Designing a nanobody against a transcription initiation factor IIB family protein

A surface rich in charged side chains is already well served by water, and a binder has to make up for the water it displaces. That is the problem on this transcription initiation factor IIB family protein, where a mostly helical site mixes glutamates, an aspartate and arginines with small nonpolar patches.

The target sequence is: MYSARDQVENEEWLAELDRASSRLDVSRQVVSRAGDLFLTHLPDEERSKRAVLAASLYVATLTESERRSQGDVAEAMEVSRLTIQQRWKEILDSTGLEPPSW

The starting nanobody is: QVQLVESGGGVVQPGRSLRLSCAASGSTSDINAMGWYRQAPGKQRELVASIYINTGYTNYADSVKGRFTISRDNSKNTMYLQMNSLKPEDTAVYYCYALRIRGRRPRRGDVEYYWGQGTQVTVSS

Structure prediction before any mutation:
Amino acid sequence: MYSARDQVENEEWLAELDRASSRLDVSRQVVSRAGDLFLTHLPDEERSKRAVLAASLYVATLTESERRSQGDVAEAMEVSRLTIQQRWKEILDSTGLEPPSW
Amino acid sequence: QVQLVESGGGVVQPGRSLRLSCAASGSTSDINAMGWYRQAPGKQRELVASIYINTGYTNYADSVKGRFTISRDNSKNTMYLQMNSLKPEDTAVYYCYALRIRGRRPRRGDVEYYWGQGTQVTVSS
Repeated sequence: MYSARDQVENEEWLAELDRASSRLDVSRQVVSRAGDLFLTHLPDEERSKRAVLAASLYVATLTESERRSQGDVAEAMEVSRLTIQQRWKEILDSTGLEPPSW
Repeated sequence: QVQLVESGGGVVQPGRSLRLSCAASGSTSDINAMGWYRQAPGKQRELVASIYINTGYTNYADSVKGRFTISRDNSKNTMYLQMNSLKPEDTAVYYCYALRIRGRRPRRGDVEYYWGQGTQVTVSS
């Protein structure tokens, strides 16, 4: 659900994803899923893109069974943990998976 | 500070293959991504494929998925585009590009692009 223009306009964010994913030592499957989630959930405002990308990366670690904590993802993406907490459920809902139970 | 030189273009019949090469030289140590754009006459330049250096993640335009494969040989600073099952719609000048994000944290506007001169690919019956 994203265009070639979305990819072009966000190459810098995909490069940031690549660098952060390397820091987290996650597989290319996680990176690919995170990129797809990010490009599918592009926010209206440029200043929100880092937050959406961080949340997308977190959700990708869940969906690809390479879980990393919100804290670790936040550190790799240089955002607050709260930034991820505020957004991750909406992104996870788009995948059709249930939130983790307690 | 990065020079990119494409090669491998040419004229081929539909259904055939070509392999494009892009040799990078200069200050290449901090390149974040490399890839290919193409521009057909009268059309805007469009992204074809990208490869991201740290994880090896690749991205393709929908029009080339399953037919084109991007790869990189780190030992030779060379990137390749294997183009199979070529169609007349693939006719274009193909440009190698490299992307560097300046500084320790990327920000919009801190992205530096480097471009090759282009190599012509013509697919005609």

Residues are numbered sequentially along each chain, not by an antibody scheme. Every structure here, and every rise or fall in binding, is a computational estimate rather than a measurement. Each candidate makes replacements in the nanobody's binding loops (CDR1, CDR2 and CDR3) and is compared with the baseline, the best design so far.

What does Thr55Ile/Pro106Ala do? In CDR2, Thr55 hydrogen bonds to the target's Asp18 and rests against Ser21, Ser22 and Val31, while Pro106 in CDR3 touches the target's Glu16. Computed binding goes down sharply, and no reliable complex emerges. Losing threonine's hydroxyl or proline's rigidity could be responsible.

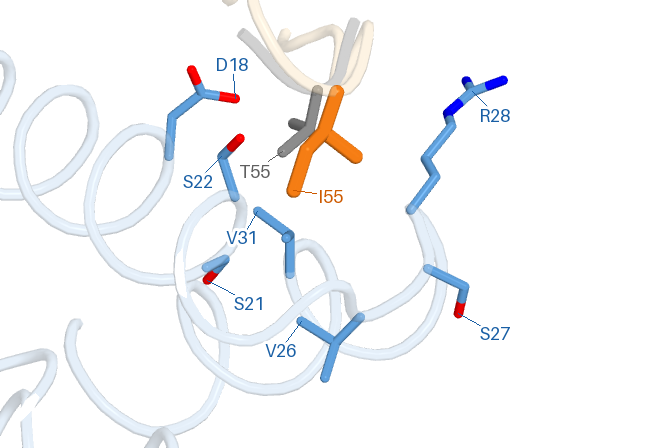
Thr55Ile near the target's Asp18, Ser21, Ser22 and Val31, with the old side chain gray, the new one orange and target residues blue. Dashes in these pictures mark polar contacts in a single prediction; the discussion ignores those that don't recur across predictions.

How does Tyr52Leu/Asn54His/Thr55Asp fare? All three CDR2 residues meet the target's Asp18, the latter two through hydrogen bonds, and Tyr52 also covers its Leu14 and Ala15. This is a far poorer predicted binder, with no dependable placement. An aspartate beside Asp18 probably brings repulsion, though the other replacements may contribute.

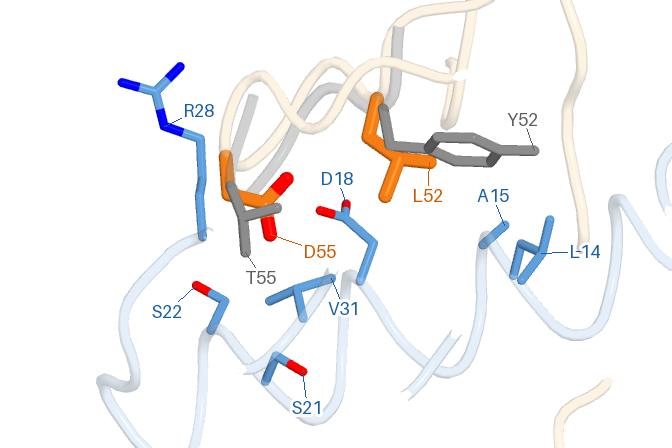
Tyr52Leu and Thr55Asp laid onto the baseline pose, near the target's Leu14, Ala15 and Asp18.

What about Asn59Pro/Leu99Asp? Asn59 in CDR2 hydrogen bonds to the target's Gln7, and Leu99 in CDR3 lies against its Glu11. The pair is computed to be strongly unfavorable, leaving the binding mode uncertain. Proline may distort the backbone, and aspartate would face another acid.

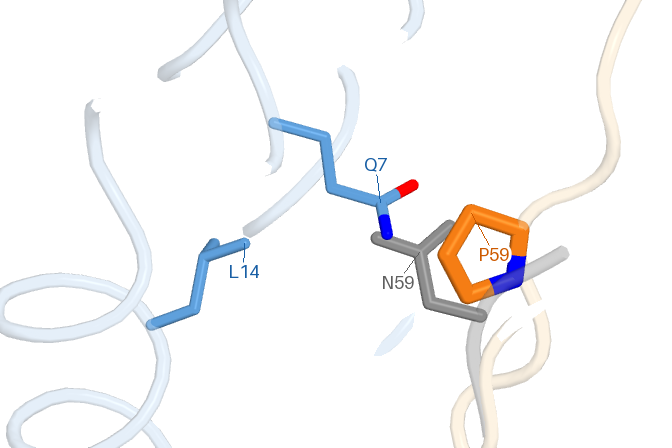
Asn59Pro beside the target's Gln7 and Leu14.

What follows from Tyr57Asn/Arg108Ala/Tyr113Gly? Tyr57 in CDR2 covers the target's Val31 and Ser32. In CDR3, Arg108 has no lasting partner and Tyr113 hydrogen bonds to the target's Glu11. The set is predicted to weaken binding greatly, and the nanobody cannot be placed reliably. Removing two aromatic side chains from the interface is a plausible cause.

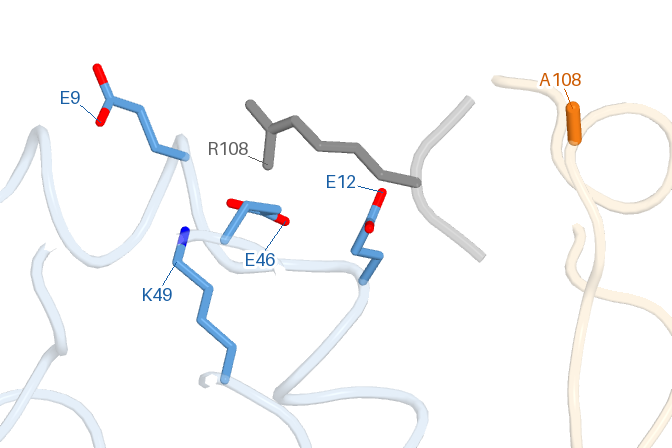
Arg108Ala laid onto the baseline pose, with the target's Glu9, Glu12, Glu46 and Lys49.

Does Asp30Ser/Asn32Asp/Tyr113Lys help or hurt? In CDR1, Asp30 makes no persistent contact and Asn32 only grazes the target's Ala15, Asp18 and Arg19, while Tyr113 has its hydrogen bond to Glu11. Computed binding goes up, and all three replacements enter the baseline. Asp32 forms a salt bridge with the target's Arg19, and Lys113 with its Glu11. The nanobody's Ile101 gains a backbone hydrogen bond to Arg19, though its Tyr97 no longer presses against Glu11. Pairing opposite charges likely explains the gain, but no single replacement can be credited.

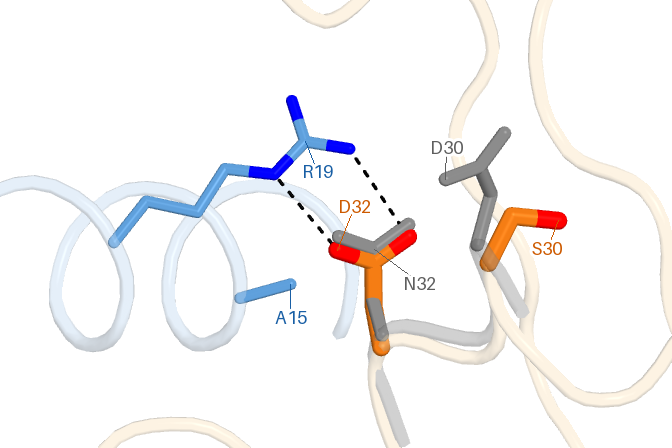
Asn32Asp and Asp30Ser, with the target's Ala15 and Arg19.

Where does Tyr57His/Leu99Ile/Arg104Lys lead? Tyr57 meets the target's Val31 and Ser32, and Leu99 its Glu11. Arg104 in CDR3 forms a salt bridge with the target's Glu78 while lying near its Arg23. Computed binding goes down steeply. Ile99 keeps Glu11, but His57 holds only Val31, Lys104 loses the bridge, and the nanobody's framework Leu47 leaves the target's Val8. Keeping a positive charge at 104 apparently does not guarantee the same pairing.

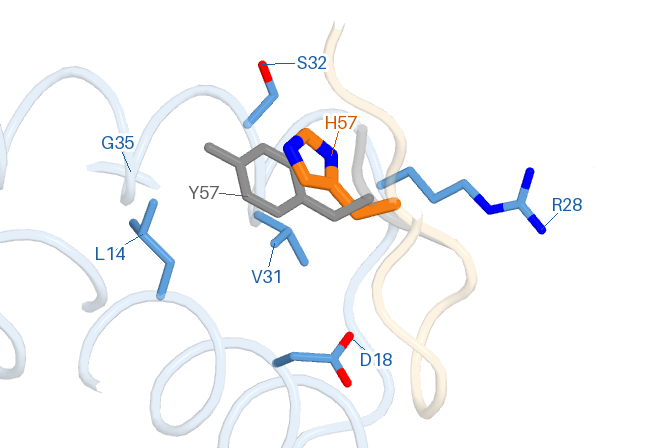
Tyr57His among the target's Leu14, Arg28, Val31 and Ser32.

What happens with Tyr52Val/Gly103Asn? Tyr52 spans the target's Leu14, Ala15 and Asp18, and Gly103 in CDR3 makes a backbone hydrogen bond to its Arg19. The pair is expected to hurt badly, and it yields no trustworthy complex. Valine may be too short to stand in for the ring, and asparagine may restrict a turn that glycine allows.

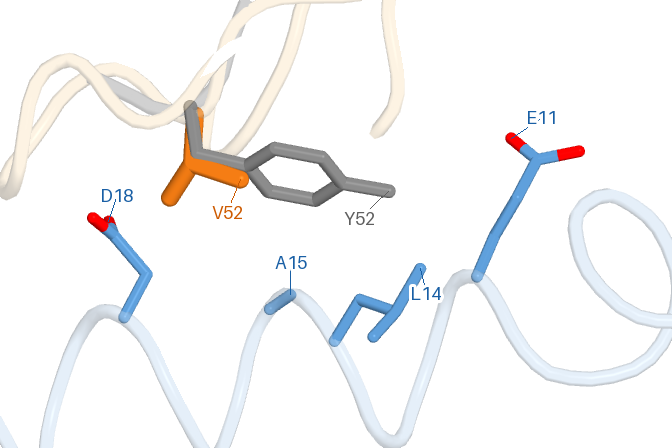
Tyr52Val laid onto the baseline pose, by the target's Leu14, Ala15 and Asp18.

How does Tyr52Leu/Ile101His compare? Tyr52 sits on that same patch, while Ile101 in CDR3 touches the target's Glu12 and Arg19. It is a much poorer predicted binder, with no settled position. Leucine is hydrophobic but lacks a flat face, which may matter here, and histidine may fit poorly at 101.

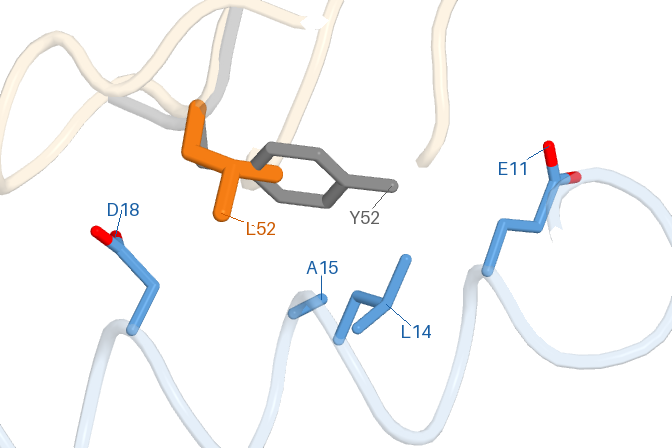
Tyr52Leu with the target's Glu11, Leu14, Ala15 and Asp18.

What comes of Asp32Thr/Tyr52Phe/Thr55Ser? Asp32 pairs with the target's Arg19, and Tyr52 and Thr55 both meet its Asp18. The combination is computed to be very unfavorable. Phe52 keeps the ring's contacts, but Thr32 touches Arg19 without a salt bridge. Ser55 still hydrogen bonds to Asp18 yet loses the target's Ser21 and Ser22, and the nanobody's Ile101 loses contacts too. The missing charge and methyl group probably outweigh some new packing elsewhere.

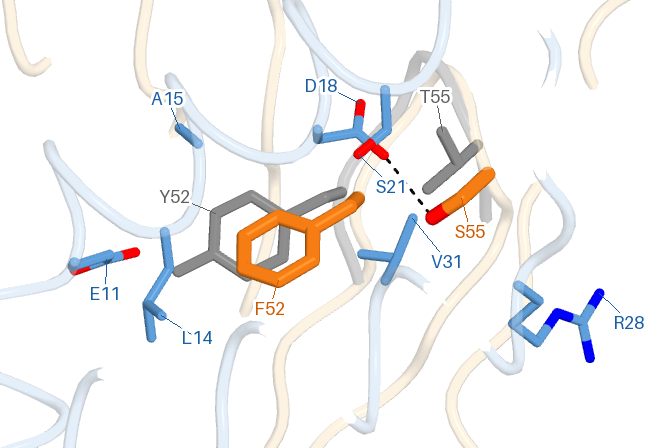
Thr55Ser and Tyr52Phe near the target's Leu14, Asp18, Arg28 and Val31.

And Asn54Trp/Leu99Ile/Lys113Gln? Asn54 hydrogen bonds to the target's Asp18, while Leu99 and Lys113 share its Glu11. These replacements are predicted to weaken binding substantially. Trp54 keeps the backbone bond to Asp18, loses the side-chain one and reaches the target's Arg19. Ile99 stays against Glu11, but Gln113 hardly reaches it, making the lost salt bridge a likely contributor.

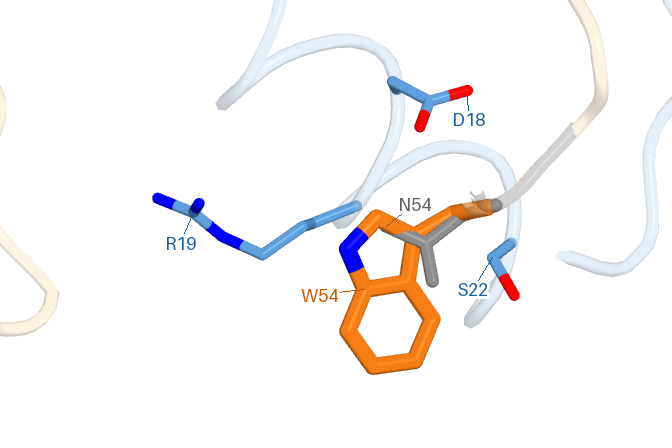
Asn54Trp beside the target's Asp18, Arg19 and Ser22.

What is the effect of Leu99Arg/Lys113Asp? Leu99 leans on the target's Glu11, the salt-bridge partner of Lys113. Computed binding goes far down, with no convincing bound structure. Asp113 probably repels Glu11, and an arginine at 99 does not seem to compensate.

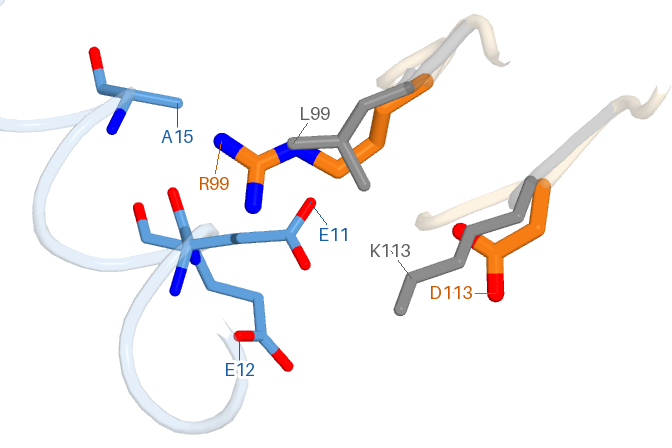
Leu99Arg and Lys113Asp laid onto the baseline pose, by the target's Glu11, Glu12 and Ala15.

How does Tyr52Val/Thr55Trp/Arg104Gln turn out? Tyr52 and Thr55 sit around the target's Asp18, and Arg104 pairs with its Glu78. The set is expected to hurt severely. No reliable arrangement is found, but a shortened side chain at 52, crowding at 55 and a lost charge at 104 are all reasonable suspects.

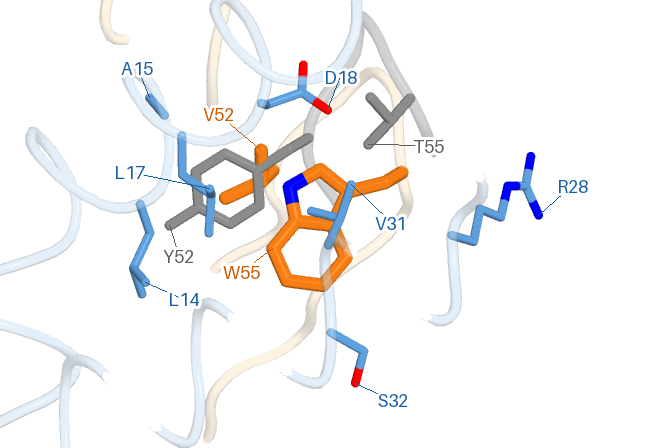
Thr55Trp and Tyr52Val among the target's Leu14, Asp18, Arg28 and Val31.

What does Thr55Ile/Tyr57Phe/Asn59Phe bring? Thr55 hydrogen bonds to the target's Asp18, Tyr57 covers its Val31 and Ser32, and Asn59 rests on its Gln7. The result is a poorer predicted binder. Ile55 keeps the packing but loses the side-chain hydrogen bond, Phe57 trades the target's Ser32 for Leu14 and Asp18, and Phe59 stays on Gln7. Surrounding Asp18 with nonpolar groups while removing a hydroxyl partner may be the cost.

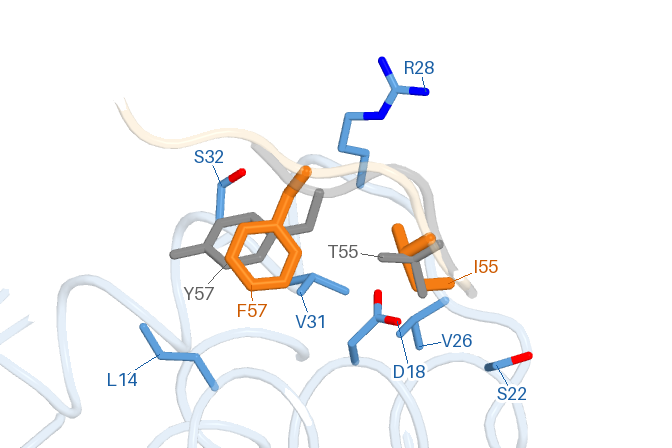
Thr55Ile and Tyr57Phe near the target's Leu14, Asp18, Val31 and Ser32.

Does Tyr52Phe/Ile101Asn help or hurt? Tyr52 covers the target's Leu14, Ala15 and Asp18, and Ile101 meets its Glu12 and Arg19. Computed binding goes down. Phe52 retains those contacts, whereas Asn101 only brushes Arg19. That points toward position 101, although the missing tyrosine hydroxyl cannot be excluded.

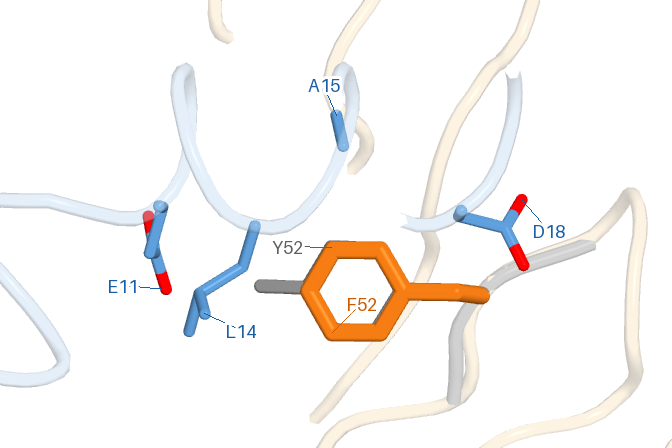
Tyr52Phe with the target's Glu11, Leu14, Ala15 and Asp18.

What about Tyr52Leu/Gly103His? It replaces the ring over the target's Leu14 and Ala15, and the glycine bonded to its Arg19. The pair is computed to be highly unfavorable. The complex is too uncertain to read contacts from, so either the lost ring or added bulk in CDR3 could be the cause.

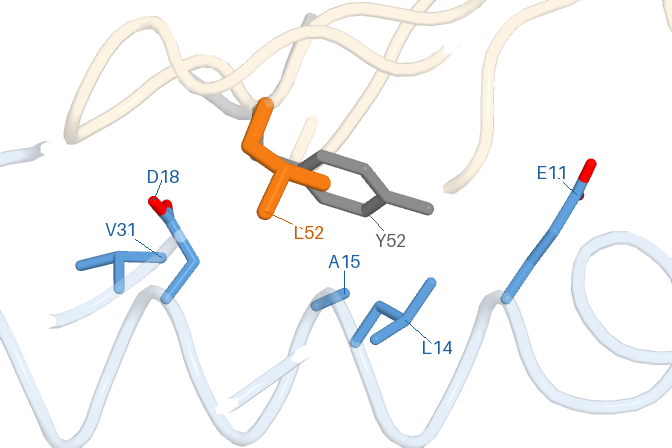
Tyr52Leu near the target's Leu14, Ala15, Asp18 and Val31.

How does Tyr52Arg/Asn59Ser fare? Tyr52 lies next to the target's acidic Asp18, and Asn59 touches its Gln7. This is predicted to weaken binding by a wide margin. Arg52 does form a salt bridge with Asp18, and Ser59 hydrogen bonds to Gln7, but the nanobody shifts and its Asn54 loses all hold on Asp18. A new charge pair seemingly cannot repay the disruption around it.

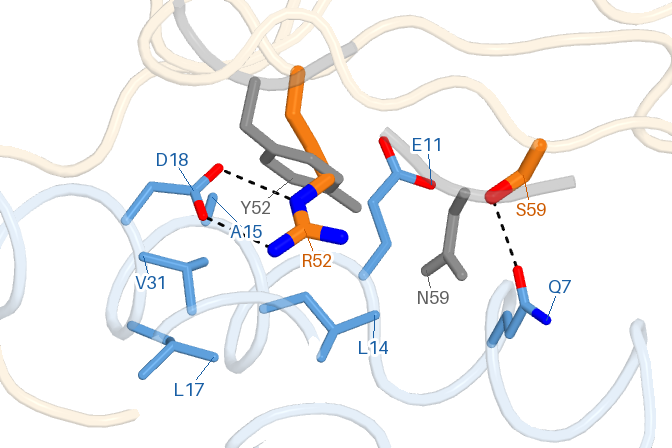
Tyr52Arg and Asn59Ser with the target's Gln7, Leu14 and Asp18.

What happens with Asn54Leu/Ile101Val? Asn54 makes backbone and side-chain hydrogen bonds to the target's Asp18, and Ile101 contacts its Glu12 and Arg19. The pair is predicted to strengthen binding, and both join the baseline. Leu54 keeps the backbone bond and lies across the target's Asp18, Arg19 and Ser22. Val101 retains only Glu12, and the backbone bonds from nanobody positions 101 and 103 to Arg19 disappear. Leucine's broader packing may outweigh the lost hydrogen bonds, but the contacts do not fully explain the gain.

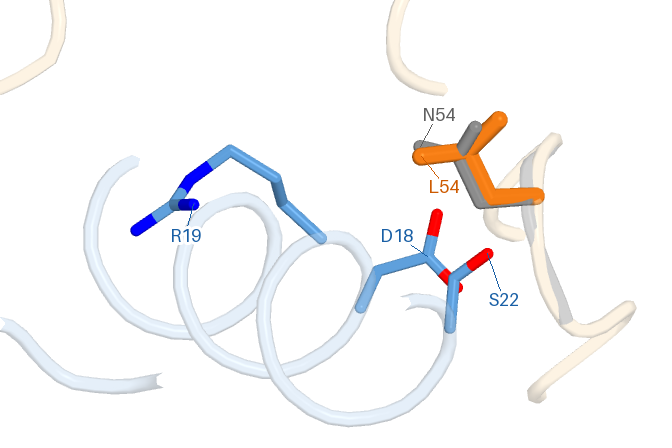
Asn54Leu beside the target's Asp18, Arg19 and Ser22.

Where does Tyr52Leu/Gly56Ser/Asn59Ile lead? Tyr52 spans the target's Leu14, Ala15 and Asp18, Gly56 in CDR2 makes a backbone hydrogen bond to its Arg28, and Asn59 meets its Gln7. Computed binding goes down markedly. Ile59 keeps Gln7, but Leu52 reaches only Asp18 and Ser56 merely skims Arg28. The nanobody's Leu54 and Thr55 also lose some packing, suggesting a looser CDR2 that new contacts with the target's Glu11 cannot offset.

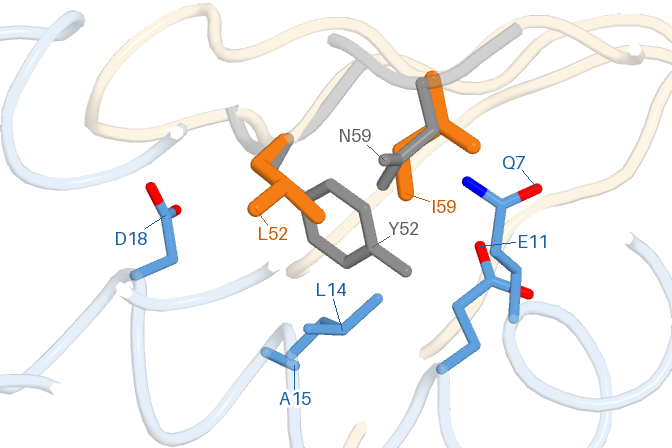
Tyr52Leu and Asn59Ile near the target's Gln7, Leu14, Ala15 and Asp18.

The best design overall carries Asp30Ser/Asn32Asp/Asn54Leu/Ile101Val/Tyr113Lys. It is a far better predicted binder than the start, with a confidently modelled interface.

Its sequence is: QVQLVESGGGVVQPGRSLRLSCAASGSTSSIDAMGWYRQAPGKQRELVASIYILTGYTNYADSVKGRFTISRDNSKNTMYLQMNSLKPEDTAVYYCYALRVRGRRPRRGDVEKYWGQGTQVTVSS

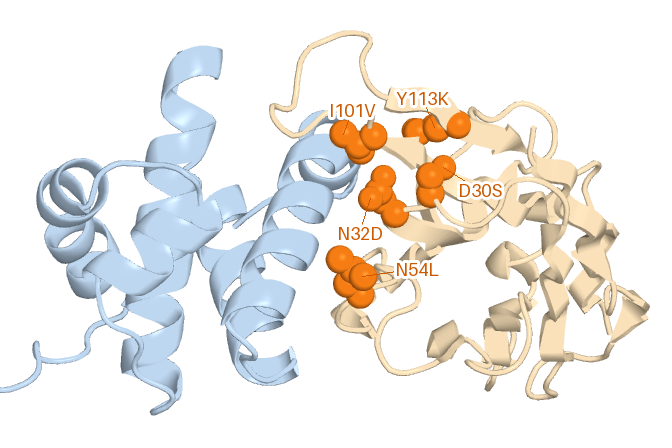
The final complex, with the target pale blue, the nanobody pale orange and side chains that differ from the start as orange spheres.

Because replacements always come in groups, what this target wants at any one position is an inference. The predictions favor a CDR2 fitted closely around the target's Asp18. That means tyrosine at nanobody position 52, leucine at 54, threonine at 55 for both its hydroxyl and its methyl group, glycine at 56, and tyrosine at 57 over the target's Leu14, Val31 and Ser32. Every candidate that replaces Tyr52, Thr55 or Tyr57 is a poorer predicted binder.

Around that core, the predictions favor opposite charges, with the nanobody's Asp32, Arg104 and Lys113 facing the target's Arg19, Glu78 and Glu11, respectively. The nonpolar Leu99, Val101, Pro106 and Val111 of CDR3 lie along the target's glutamate-rich helix, while the nanobody's Leu47 and Asn59 cover its Gln7 end. The predictions argue against placing acids beside the target's Glu11 or Asp18, shrinking the CDR2 rings, or adding a salt bridge at the expense of the surrounding fit.